# Tuning an antibody against an enterococcal Ig domain protein

Our starting design is an antibody Fv with no convincingly predicted way of sitting on its target, a bacterial Ig domain-containing protein from Enterococcus (possibly just one domain of it).

Target: MKYKRNIKMKEYTLGKDTHVSGELLGDIKTIRLEVDGELKRGSTLEFTDKTAFNYYAIDKIKNKHSKVYMVAFDDNDQYVLKRRVKIK

Starting design: VH: EVQLVESGGGLVQPGGSLRLSCVASGLTSNNDPLSWVRQAPGKGLEWVSAIYYDSDDTYYSDSVKGRFTISRDSSMNTLYLQMDSLRVEDTAVYFCARNGPVYRPRYPRIRYYIAYWGQGTLVTVSS VL: QSVVTQPPSVSAAPGQKVTISCSGGSFSIDVYYVSWYQQLPGTAPKLLIYDGNKRQSGIPDRFSGSKSGTSATLDITGLQTGDEADYYCGTDPNSGDFGVFGGGTKLTVL

Modelled complex:
């Protein structure tokens, strides 16, 4: 069964967490963190219809007021969606 | 061929409400961001609101924040703009706009551009 | 008020060339984030150029995008009376928000 494209993430606790973690649903190949409009180095995943991820973020997320998104791209490098990272 | 058709414009008094609709056809994908762009008579273009994948990924200009709500129904290829607490300065032609394909950039920022425009629908806010 | 500046008007005779600039005030515009739109009188805008210098399908090669210093430019060569229109640049406002338009440029073909 093919999942509808999505990114599901745990909340990121500033000062405690080192990674943004969650699941990629659907045909997502690459993720990149976006912080205040700037894309960071990406991760290419061996994805299936549902893929867990653990993205190292401690050096990229500096304060809780930043606009932080996880951005997803498909196997043609085409933009799929982005999701706001909830920061505590 | 991509077509975007707006509807729902009209004459309304200040403080009133309107709901704009935009029906898309000829699309190869429903993943591209959609937006509303307005143009007051004799003025330039003003970006009003955008929706990326769904209602969790929306953006509003400061001039409409809290009064306008963008939404989409991807099953119907339809974009909406609910406009509440309308003001005289909201008088404009409202264009439905669709982004072209956005690819993983080699640059540090995602590039946004509008590939397809509707013909516009006129909203007049006047007493 | 747009932080992206265009000249309010330009003019030239048929067959000539014009250049329309698009610049940020205190912020340098990255040309690769610039798009250009043509709005003929009484019509919706139409995409001409995206990613600074790529032509949309169906746009003649006499329209071109480029860079001049810290500004993006639109060049129109071989001007025709049908090119008389308003021209807008659009760019990413360096905050991760959706784009912003320049104030627009009215082209008159004399």
């Amino acid at each position: 069964m093919k999942y509808k494209r999505n990114i599901k993430m745990k909340e990121y606790t500033l000062g405690k967490d080192t990674h943004v973690s969650g699941e990629l649903l659907g045909d997502i190949k690459t993720i990149r963190l976006e912080v205040d409009g700037e894309l960071k180095r990406g991760s290419t995943l061996e994805f299936t219809d549902k893929t867990a991820f653990n993205y190292y973020a401690i050096d990229k997320i500096k304060n809780k007021h930043s606009k932080v998104y996880m951005v997803a791209f498909d196997d043609n490098d085409q933009y799929v969606l982005k999701r706001r990272v909830k920061i505590k | 061929e991509v077509q975007l058709v707006e509807s729902g414009g009209g004459l309304v008094q200040p403080g009133g409400s309107l709901r704009l609709s935009c029906v898309a056809s000829g699309l190869t994908s429903n993943n591209d961001p959609l937006s509303w762009v307005r143009q007051a008579p004799g003025k330039g273009l003003e970006w009003v609101s955008a929706i990326y994948y769904d209602s969790d990924d929306t953006y509003y200009s400061d001039s409409v924040k809290g009064r306008f709500t963008i939404s989409r129904d991807s099953s119907m290829n339809t974009l909406y703009l609910q406009m509440d607490s309308l003001r005289v300065e909201d008088t404009a032609v409202y264009f439905c706009a669709r982004n072209g394909p956005v690819y993983r950039p080699r640059y540090p920022r995602i590039r946004y551009y509008i590939a397809y425009w509707g013909q516009g629908t006129l909203v007049t806010v006047s007493s | 008020q747009s932080v992206v500046t265009q000249p309010p008007s330009v003019s030239a005779a048929p067959g000539q060339k014009v250049t329309i600039s698009c610049s940020g005030g205190s912020f340098s515009i990255d040309v690769y984030y610039v798009s250009w739109y043509q709005q003929l009188p009484g019509t919706a805008p139409k995409l001409l150029i995206y990613d600074g210098n790529k032509r949309q399908s169906g746009i003649p090669d006499r329209f071109s995008g480029s860079k001049s210093g810290t500004s993006a430019t639109l060049d129109i060569t071989g001007l025709q009376t049908g090119d008389e229109a308003d021209y807008y640049c659009g760019t990413d406002p360096n905050s991760g928000d959706f784009g912003v338009f320049g104030g627009g440029t009215k082209l008159t073909v004399l």

All structures and outcomes here are computed, and none is confirmed by experiment. HC and LC mark the antibody's heavy and light chains, each numbered sequentially. Every design is built on the current lead, the best so far, and compared with it.

## 1. HC D57T

Q: HC D57, in CDR-H2, has no reliable contacts yet. What is the predicted binding outcome of D57T?

A: Impaired binding. The model still cannot place the antibody, so contacts offer no explanation. The starting design remains the current lead.

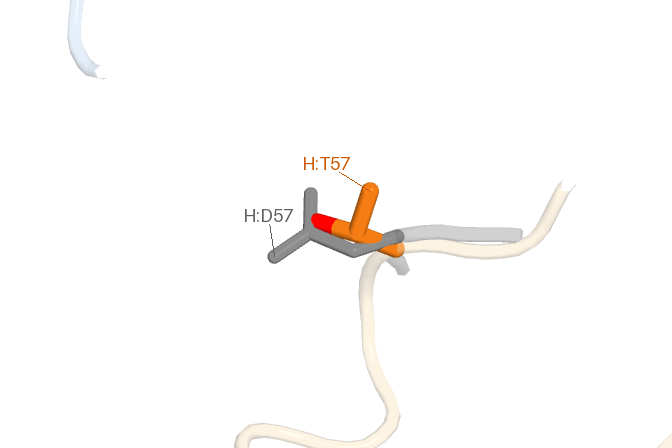
HC D57T, old binder overlaid on the new pose, with the old side chain gray, the new one orange and no target residue (blue elsewhere) near enough to draw. Each close-up shows one of several predicted models, with close polar atoms joined by dashes; the text counts only contacts that most of the models share.

## 2. HC Y52E, D56S and P101V

Q: HC Y52 and D56 in CDR-H2 and P101 in CDR-H3 also lack defined partners. Do Y52E, D56S and P101V compromise predicted recognition?

A: No, it improves greatly, and a clear pose emerges. HC E52 lies against target Y69 and forms a salt bridge with K82. HC S56 hydrogen bonds to target Y69 and, through its backbone, to R84, while HC V101 meets target Y79. An acid plausibly suits this basic patch, though no swap can claim the gain alone. All three carry forward.

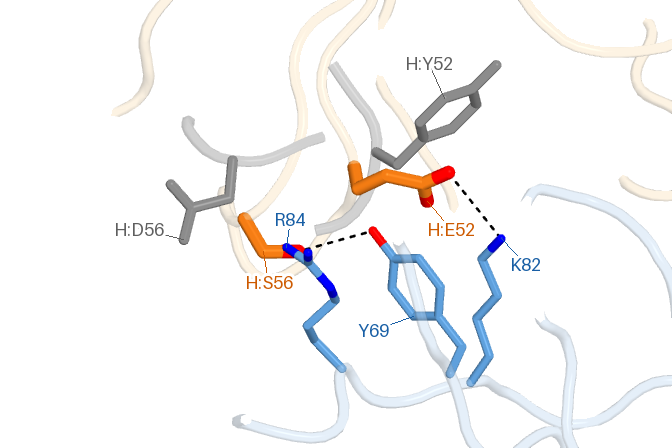
HC Y52E and D56S beside target Y69, K82 and R84, with the old binder overlaid on the new pose.

## 3. HC D32Y

Q: HC D32, in CDR-H1, only grazes target Y79. Would D32Y be predicted to mature affinity?

A: Yes, and it joins the current lead. The tyrosine rests against target Y79, and the HC N31 backbone gains a hydrogen bond to that residue, although HC S56 loses its backbone bond to target R84. The larger side chain probably covers the target's ring better than a short acid can.

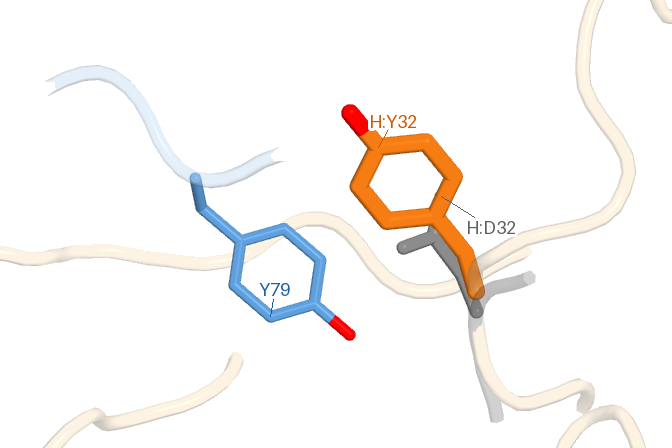
HC D32Y next to target Y79.

## 4. HC Y103W, P105I and Y107G

Q: In CDR-H3, HC Y103 hydrogen bonds to target R32 and contacts L39, F73 and D77. HC P105 touches target D77 and bonds to R32 through its backbone, while HC Y107 skims target R32 and L39. Is predicted binding preserved with Y103W, P105I and Y107G?

A: No, it's greatly reduced. HC W103 reaches target Y79 but gives up L39 and the R32 bond. HC I105 keeps proline's contacts, and the HC G107 backbone bonds to target R32. Losing the hydroxyl at HC 103 is one possible cause.

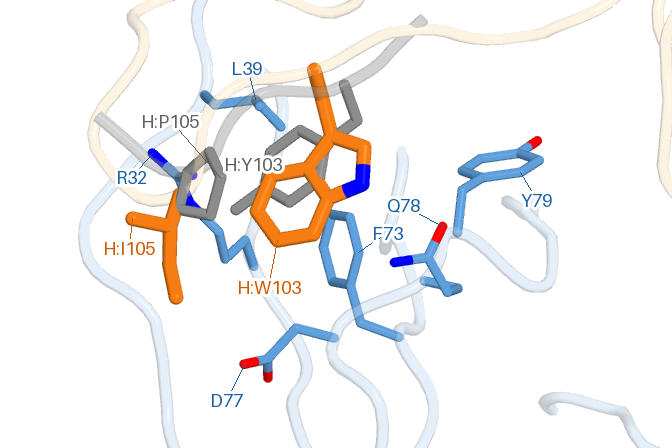
HC Y103W and P105I among target R32, L39, F73, D77 and Y79.

## 5. HC N31L, Y32H and D57S

Q: HC N31 hydrogen bonds with target Y79, V80 and R83 and touches L81. HC Y32 leans on target Y79. HC D57 contacts target K67, bonds to Y69 and pairs with R84. How do N31L, Y32H and D57S affect modelled binding?

A: Unfavourably: binding suffers. HC L31 touches target R5 and V80, HC H32 keeps Y79, and HC S57 merely touches Y69. The lost hydrogen bonds and R84 salt bridge likely outweigh a new bridge from HC D54 to target R83.

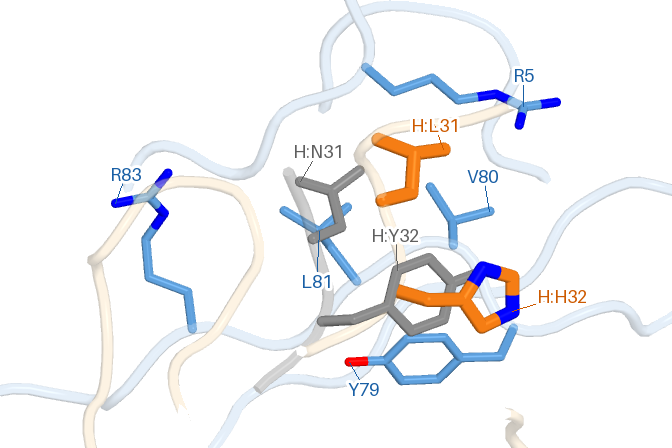
HC N31L and Y32H with target R5, Y79, V80, L81 and R83.

## 6. HC Y53H

Q: HC Y53, in CDR-H2, lies against target R83. What binding outcome is expected for Y53H?

A: Essentially unchanged binding, so the current lead stands. Histidine only brushes target L81, K82 and R83, and HC N31 loses its bond to R83. That arginine seems a minor anchor.

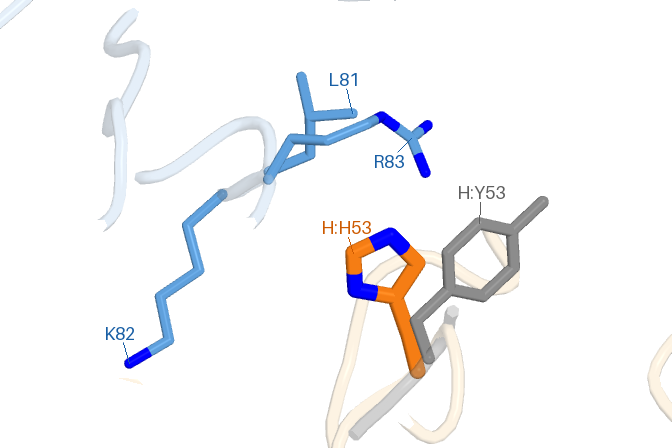
HC Y53H near target L81, K82 and R83.

## 7. HC Y103L

Q: HC Y103 bonds to target R32 and nestles among L39, F73 and D77. Does Y103L alone compromise predicted recognition?

A: Yes, severely. Leucine keeps target L39 and F73 but loses R32 and D77, as does HC P105. New contacts from HC I110 and S56 don't compensate. The site appears to want both tyrosine's ring and its hydroxyl, a combination tryptophan also lacks.

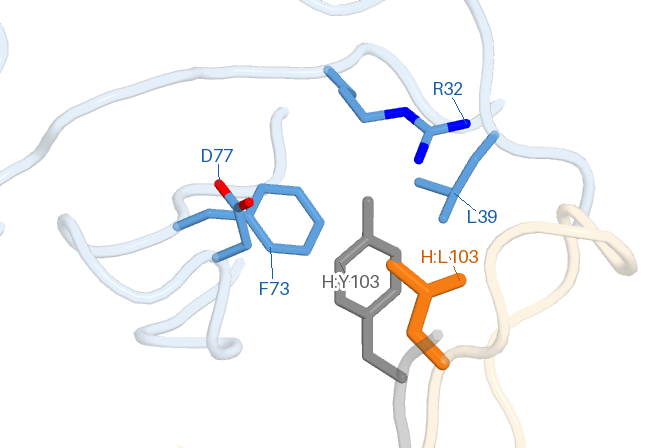
HC Y103L with target R32, L39, F73 and D77.

## 8. HC E52W, Y59A and I110D

Q: HC E52 contacts target Y69 and pairs with K82. HC Y59, in CDR-H2, skims target K67 and Y69, and HC I110, in CDR-H3, skims E34, L39, Y79 and K82. Would E52W, Y59A and I110D be expected to mature affinity?

A: No, predicted affinity erodes sharply and the pose becomes uncertain. Removing a salt bridge could be responsible, as could putting an acid near target L39 and E34.

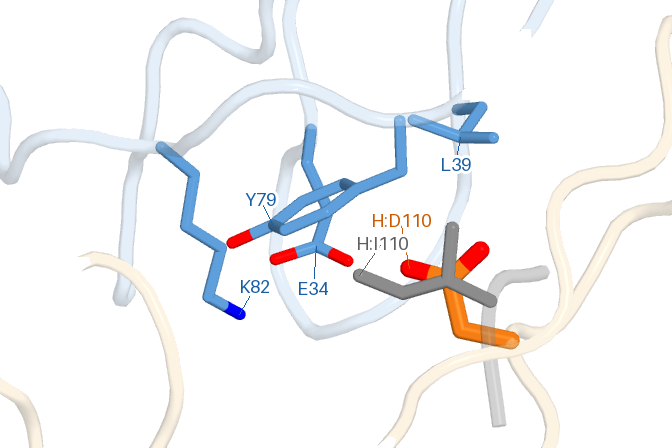
HC I110D overlaid on the earlier pose, with target E34, L39, Y79 and K82.

## 9. LC S95T

Q: LC S95, in CDR-L3, makes no lasting target contact. Is modelled binding preserved with S95T?

A: Yes, essentially preserved. Threonine finds no steady partner either, so its extra methyl presumably has nothing to act on. The swap isn't kept.

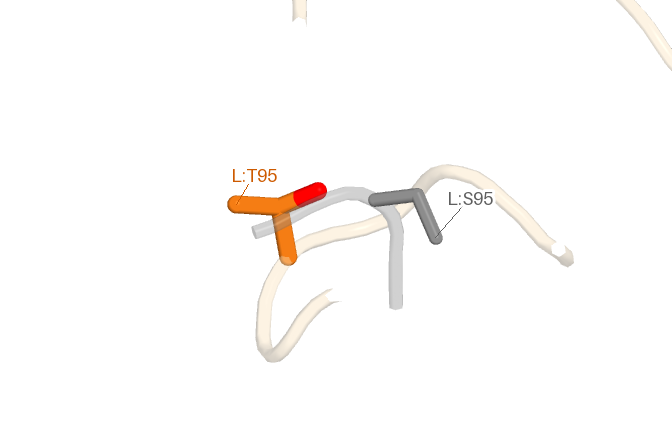
LC S95T, old binder overlaid on the new pose, with no target residue near enough to draw.

## 10. HC Y32L, Y103K and Y112D

Q: HC Y32 covers target Y79, HC Y103 engages target R32, L39, F73 and D77, and HC Y112, in CDR-H3, hydrogen bonds to target K82. What is the computed effect of Y32L, Y103K and Y112D?

A: Strongly unfavourable, with no dependable pose left. Design 7 makes HC 103 a suspect, and lysine would bring positive charge near target R32, but the other swaps may contribute.

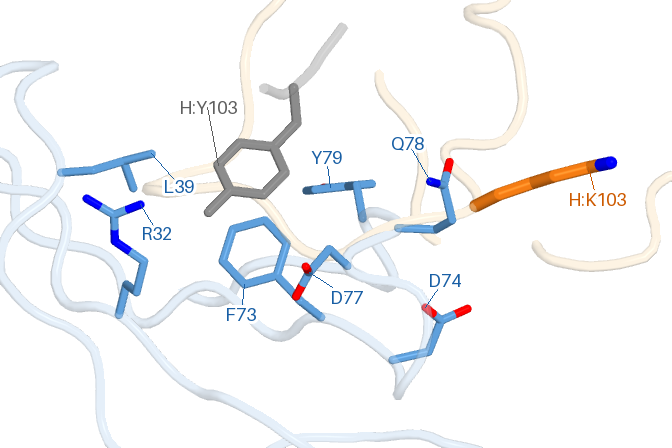
HC Y103K overlaid on the earlier pose, near target R32, L39, F73 and D77.

## 11. HC S56K, R109L and I110K

Q: HC S56 touches target R84, HC R109 in CDR-H3 bonds to the backbone of target G37, and HC I110 skims target E34, L39, Y79 and K82. What binding outcome is predicted for S56K, R109L and I110K?

A: Badly impaired binding, and the model loses track of the pose. The lysines may be repelled by target R84 and K82, and leucine's side chain cannot bond to G37.

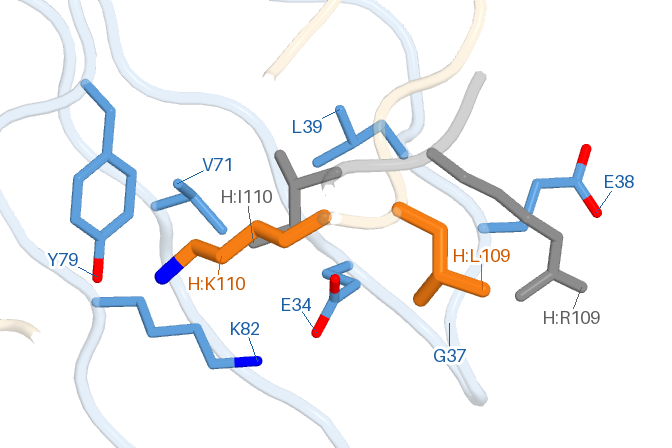
HC R109L and I110K overlaid on the earlier pose, near target E34, G37, L39, Y79 and K82.

## 12. HC Y32K

Q: HC Y32 rests on target Y79. Does Y32K compromise modelled recognition?

A: No, it is about the same, and tyrosine stays. Lysine also lies against target Y79, while HC S56 regains its backbone bond to target R84 and HC N31 loses its bond to R83. Reach may matter more here than aromaticity.

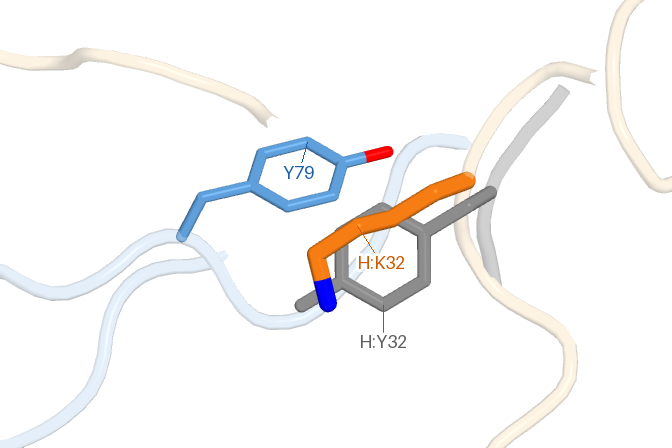
HC Y32K beside target Y79.

## 13. HC I110L

Q: HC I110 makes only glancing contact with target E34, L39, Y79 and K82. Would I110L count as affinity-maturing in the model?

A: Yes, predicted affinity rises, giving a new current lead. Leucine settles against target L39, V71, F73 and Y79. Branching one carbon further from the backbone probably fits this hydrophobic patch better.

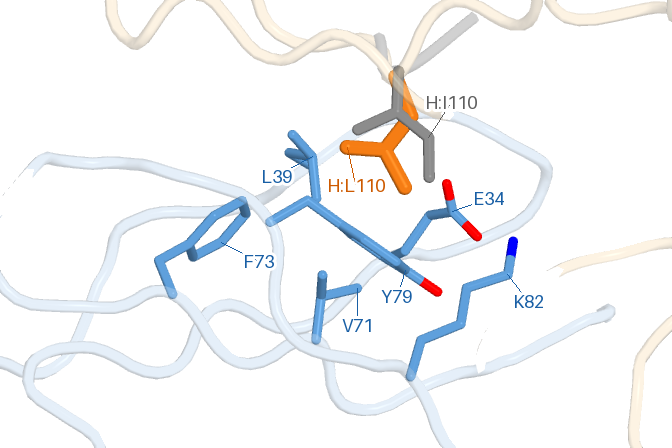
HC I110L among target L39, V71, F73 and Y79.

## 14. LC S95T

Q: LC S95 still has no steady target partner. Is predicted binding preserved when S95T is made alongside HC L110?

A: Yes, with no real change. Threonine again stays out of the interface, and serine is retained.

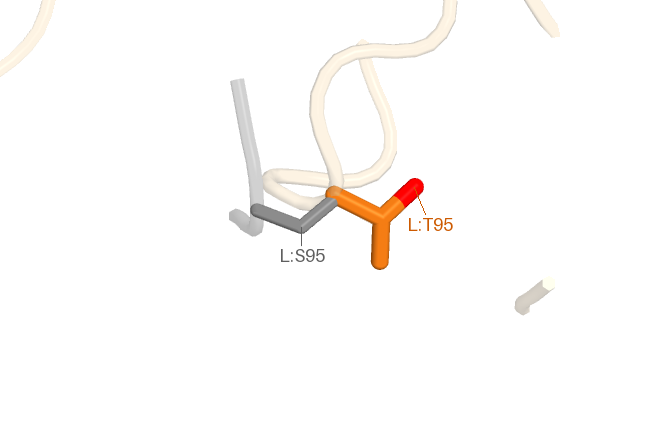
LC S95T, with no target residue close enough to show.

## 15. HC N30D, HC P108S and LC D97T

Q: HC N30, in CDR-H1, brushes target K4 and R83. HC P108, in CDR-H3, shares a backbone hydrogen bond with target L39, and LC D97, in CDR-L3, has no stable contact. How do N30D, P108S and D97T affect computed binding?

A: Neutrally, so none is adopted here. HC D30 and LC T97 find no steady partners, and HC Y103 adds contact with target R32. HC S108 keeps the L39 bond, which evidently doesn't require proline.

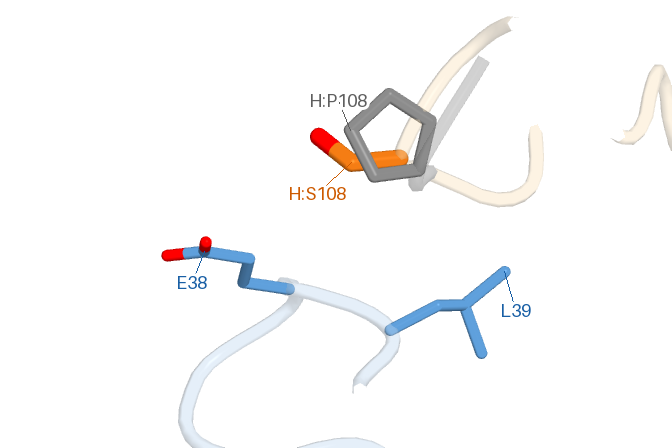
HC P108S beside target E38 and L39.

## 16. HC V101L

Q: HC V101 sits against target Y79. What is the expected binding outcome of V101L?

A: Impaired binding. Leucine still touches target Y79, but HC L110 no longer does. The longer side chain may crowd a space the two share.

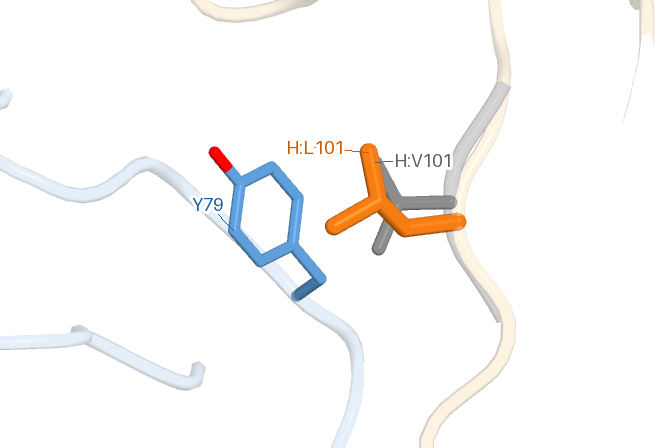
HC V101L next to target Y79.

## 17. HC P105A

Q: In the current lead, HC P105 touches target D77. Does P105A compromise predicted recognition?

A: No, it is largely unaffected, and proline stays. Alanine trades that contact for a backbone bond to target R32, which HC Y103 also leans on. The proline ring seems dispensable.

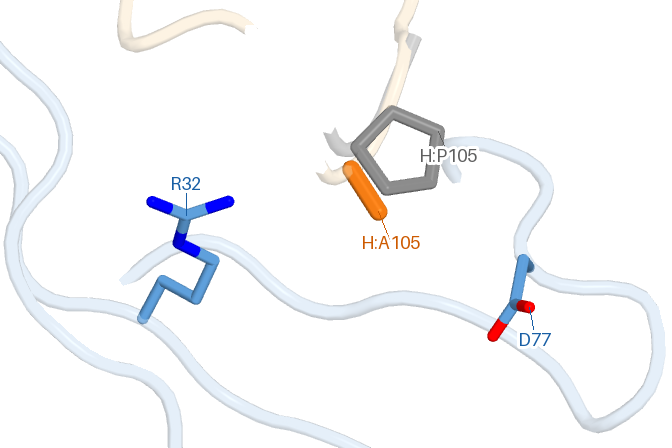
HC P105A with target R32 and D77.

## 18. HC R106S, HC P108S and LC Y33T

Q: HC R106 in CDR-H3 and LC Y33 in CDR-L1 lack steady contacts, and HC P108 bonds backbone to backbone with target L39. Would R106S, P108S and Y33T be predicted to mature affinity?

A: Yes, and all three are kept. The swapped residues add no contacts, but the HC Y107 backbone now bonds to target R32 and HC D57 settles against target Y69. The benefit may be indirect, through loop shape, and cannot be assigned to one swap.

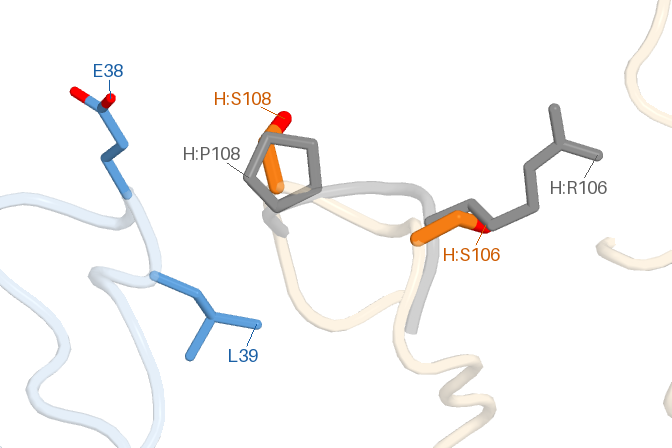
HC P108S and R106S near target E38 and L39.

## The best design and what the target wants

Design 18 is the best overall, with a confidently modelled interface and far better predicted binding than the start. It carries HC D32Y, Y52E, D56S, P101V, R106S, P108S and I110L, plus LC Y33T.

Final design: VH: EVQLVESGGGLVQPGGSLRLSCVASGLTSNNYPLSWVRQAPGKGLEWVSAIEYDSSDTYYSDSVKGRFTISRDSSMNTLYLQMDSLRVEDTAVYFCARNGVVYRPSYSRLRYYIAYWGQGTLVTVSS VL: QSVVTQPPSVSAAPGQKVTISCSGGSFSIDVYTVSWYQQLPGTAPKLLIYDGNKRQSGIPDRFSGSKSGTSATLDITGLQTGDEADYYCGTDPNSGDFGVFGGGTKLTVL

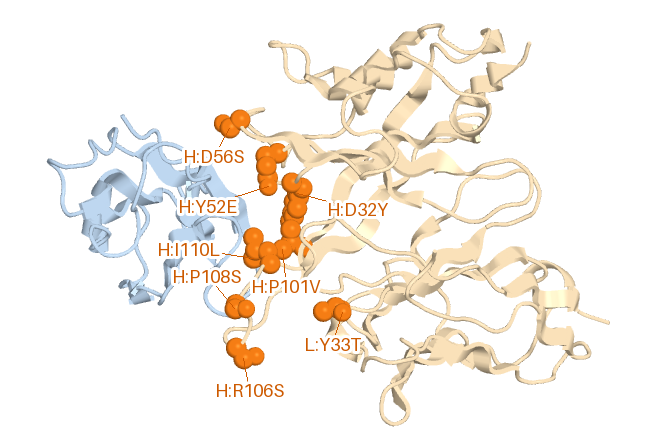
The final complex, target pale blue and binder pale orange, with side chains that differ from the start as orange spheres.

The predictions favor a heavy-chain interface centred on the hydrophobic patch of target L39, V71, F73 and Y79. They prefer tyrosine at HC 103, which also bonds to target R32, leucine at HC 110, compact valine at HC 101, and tyrosine or lysine at HC 32.

Polar contacts surround that patch. The favored designs pair acids at HC 52 and 57 with target K82 and R84, keep a small serine at HC 56, and retain hydrogen bonds from HC N31, R109 and Y112, though this evidence comes mostly from grouped swaps. HC 105 and 108 bond through their backbones and tolerate small replacements.

The predictions argue against replacing HC Y103 or enlarging HC V101 and, more tentatively, against charge at HC 110 or stripping the acids that face the target's basic residues.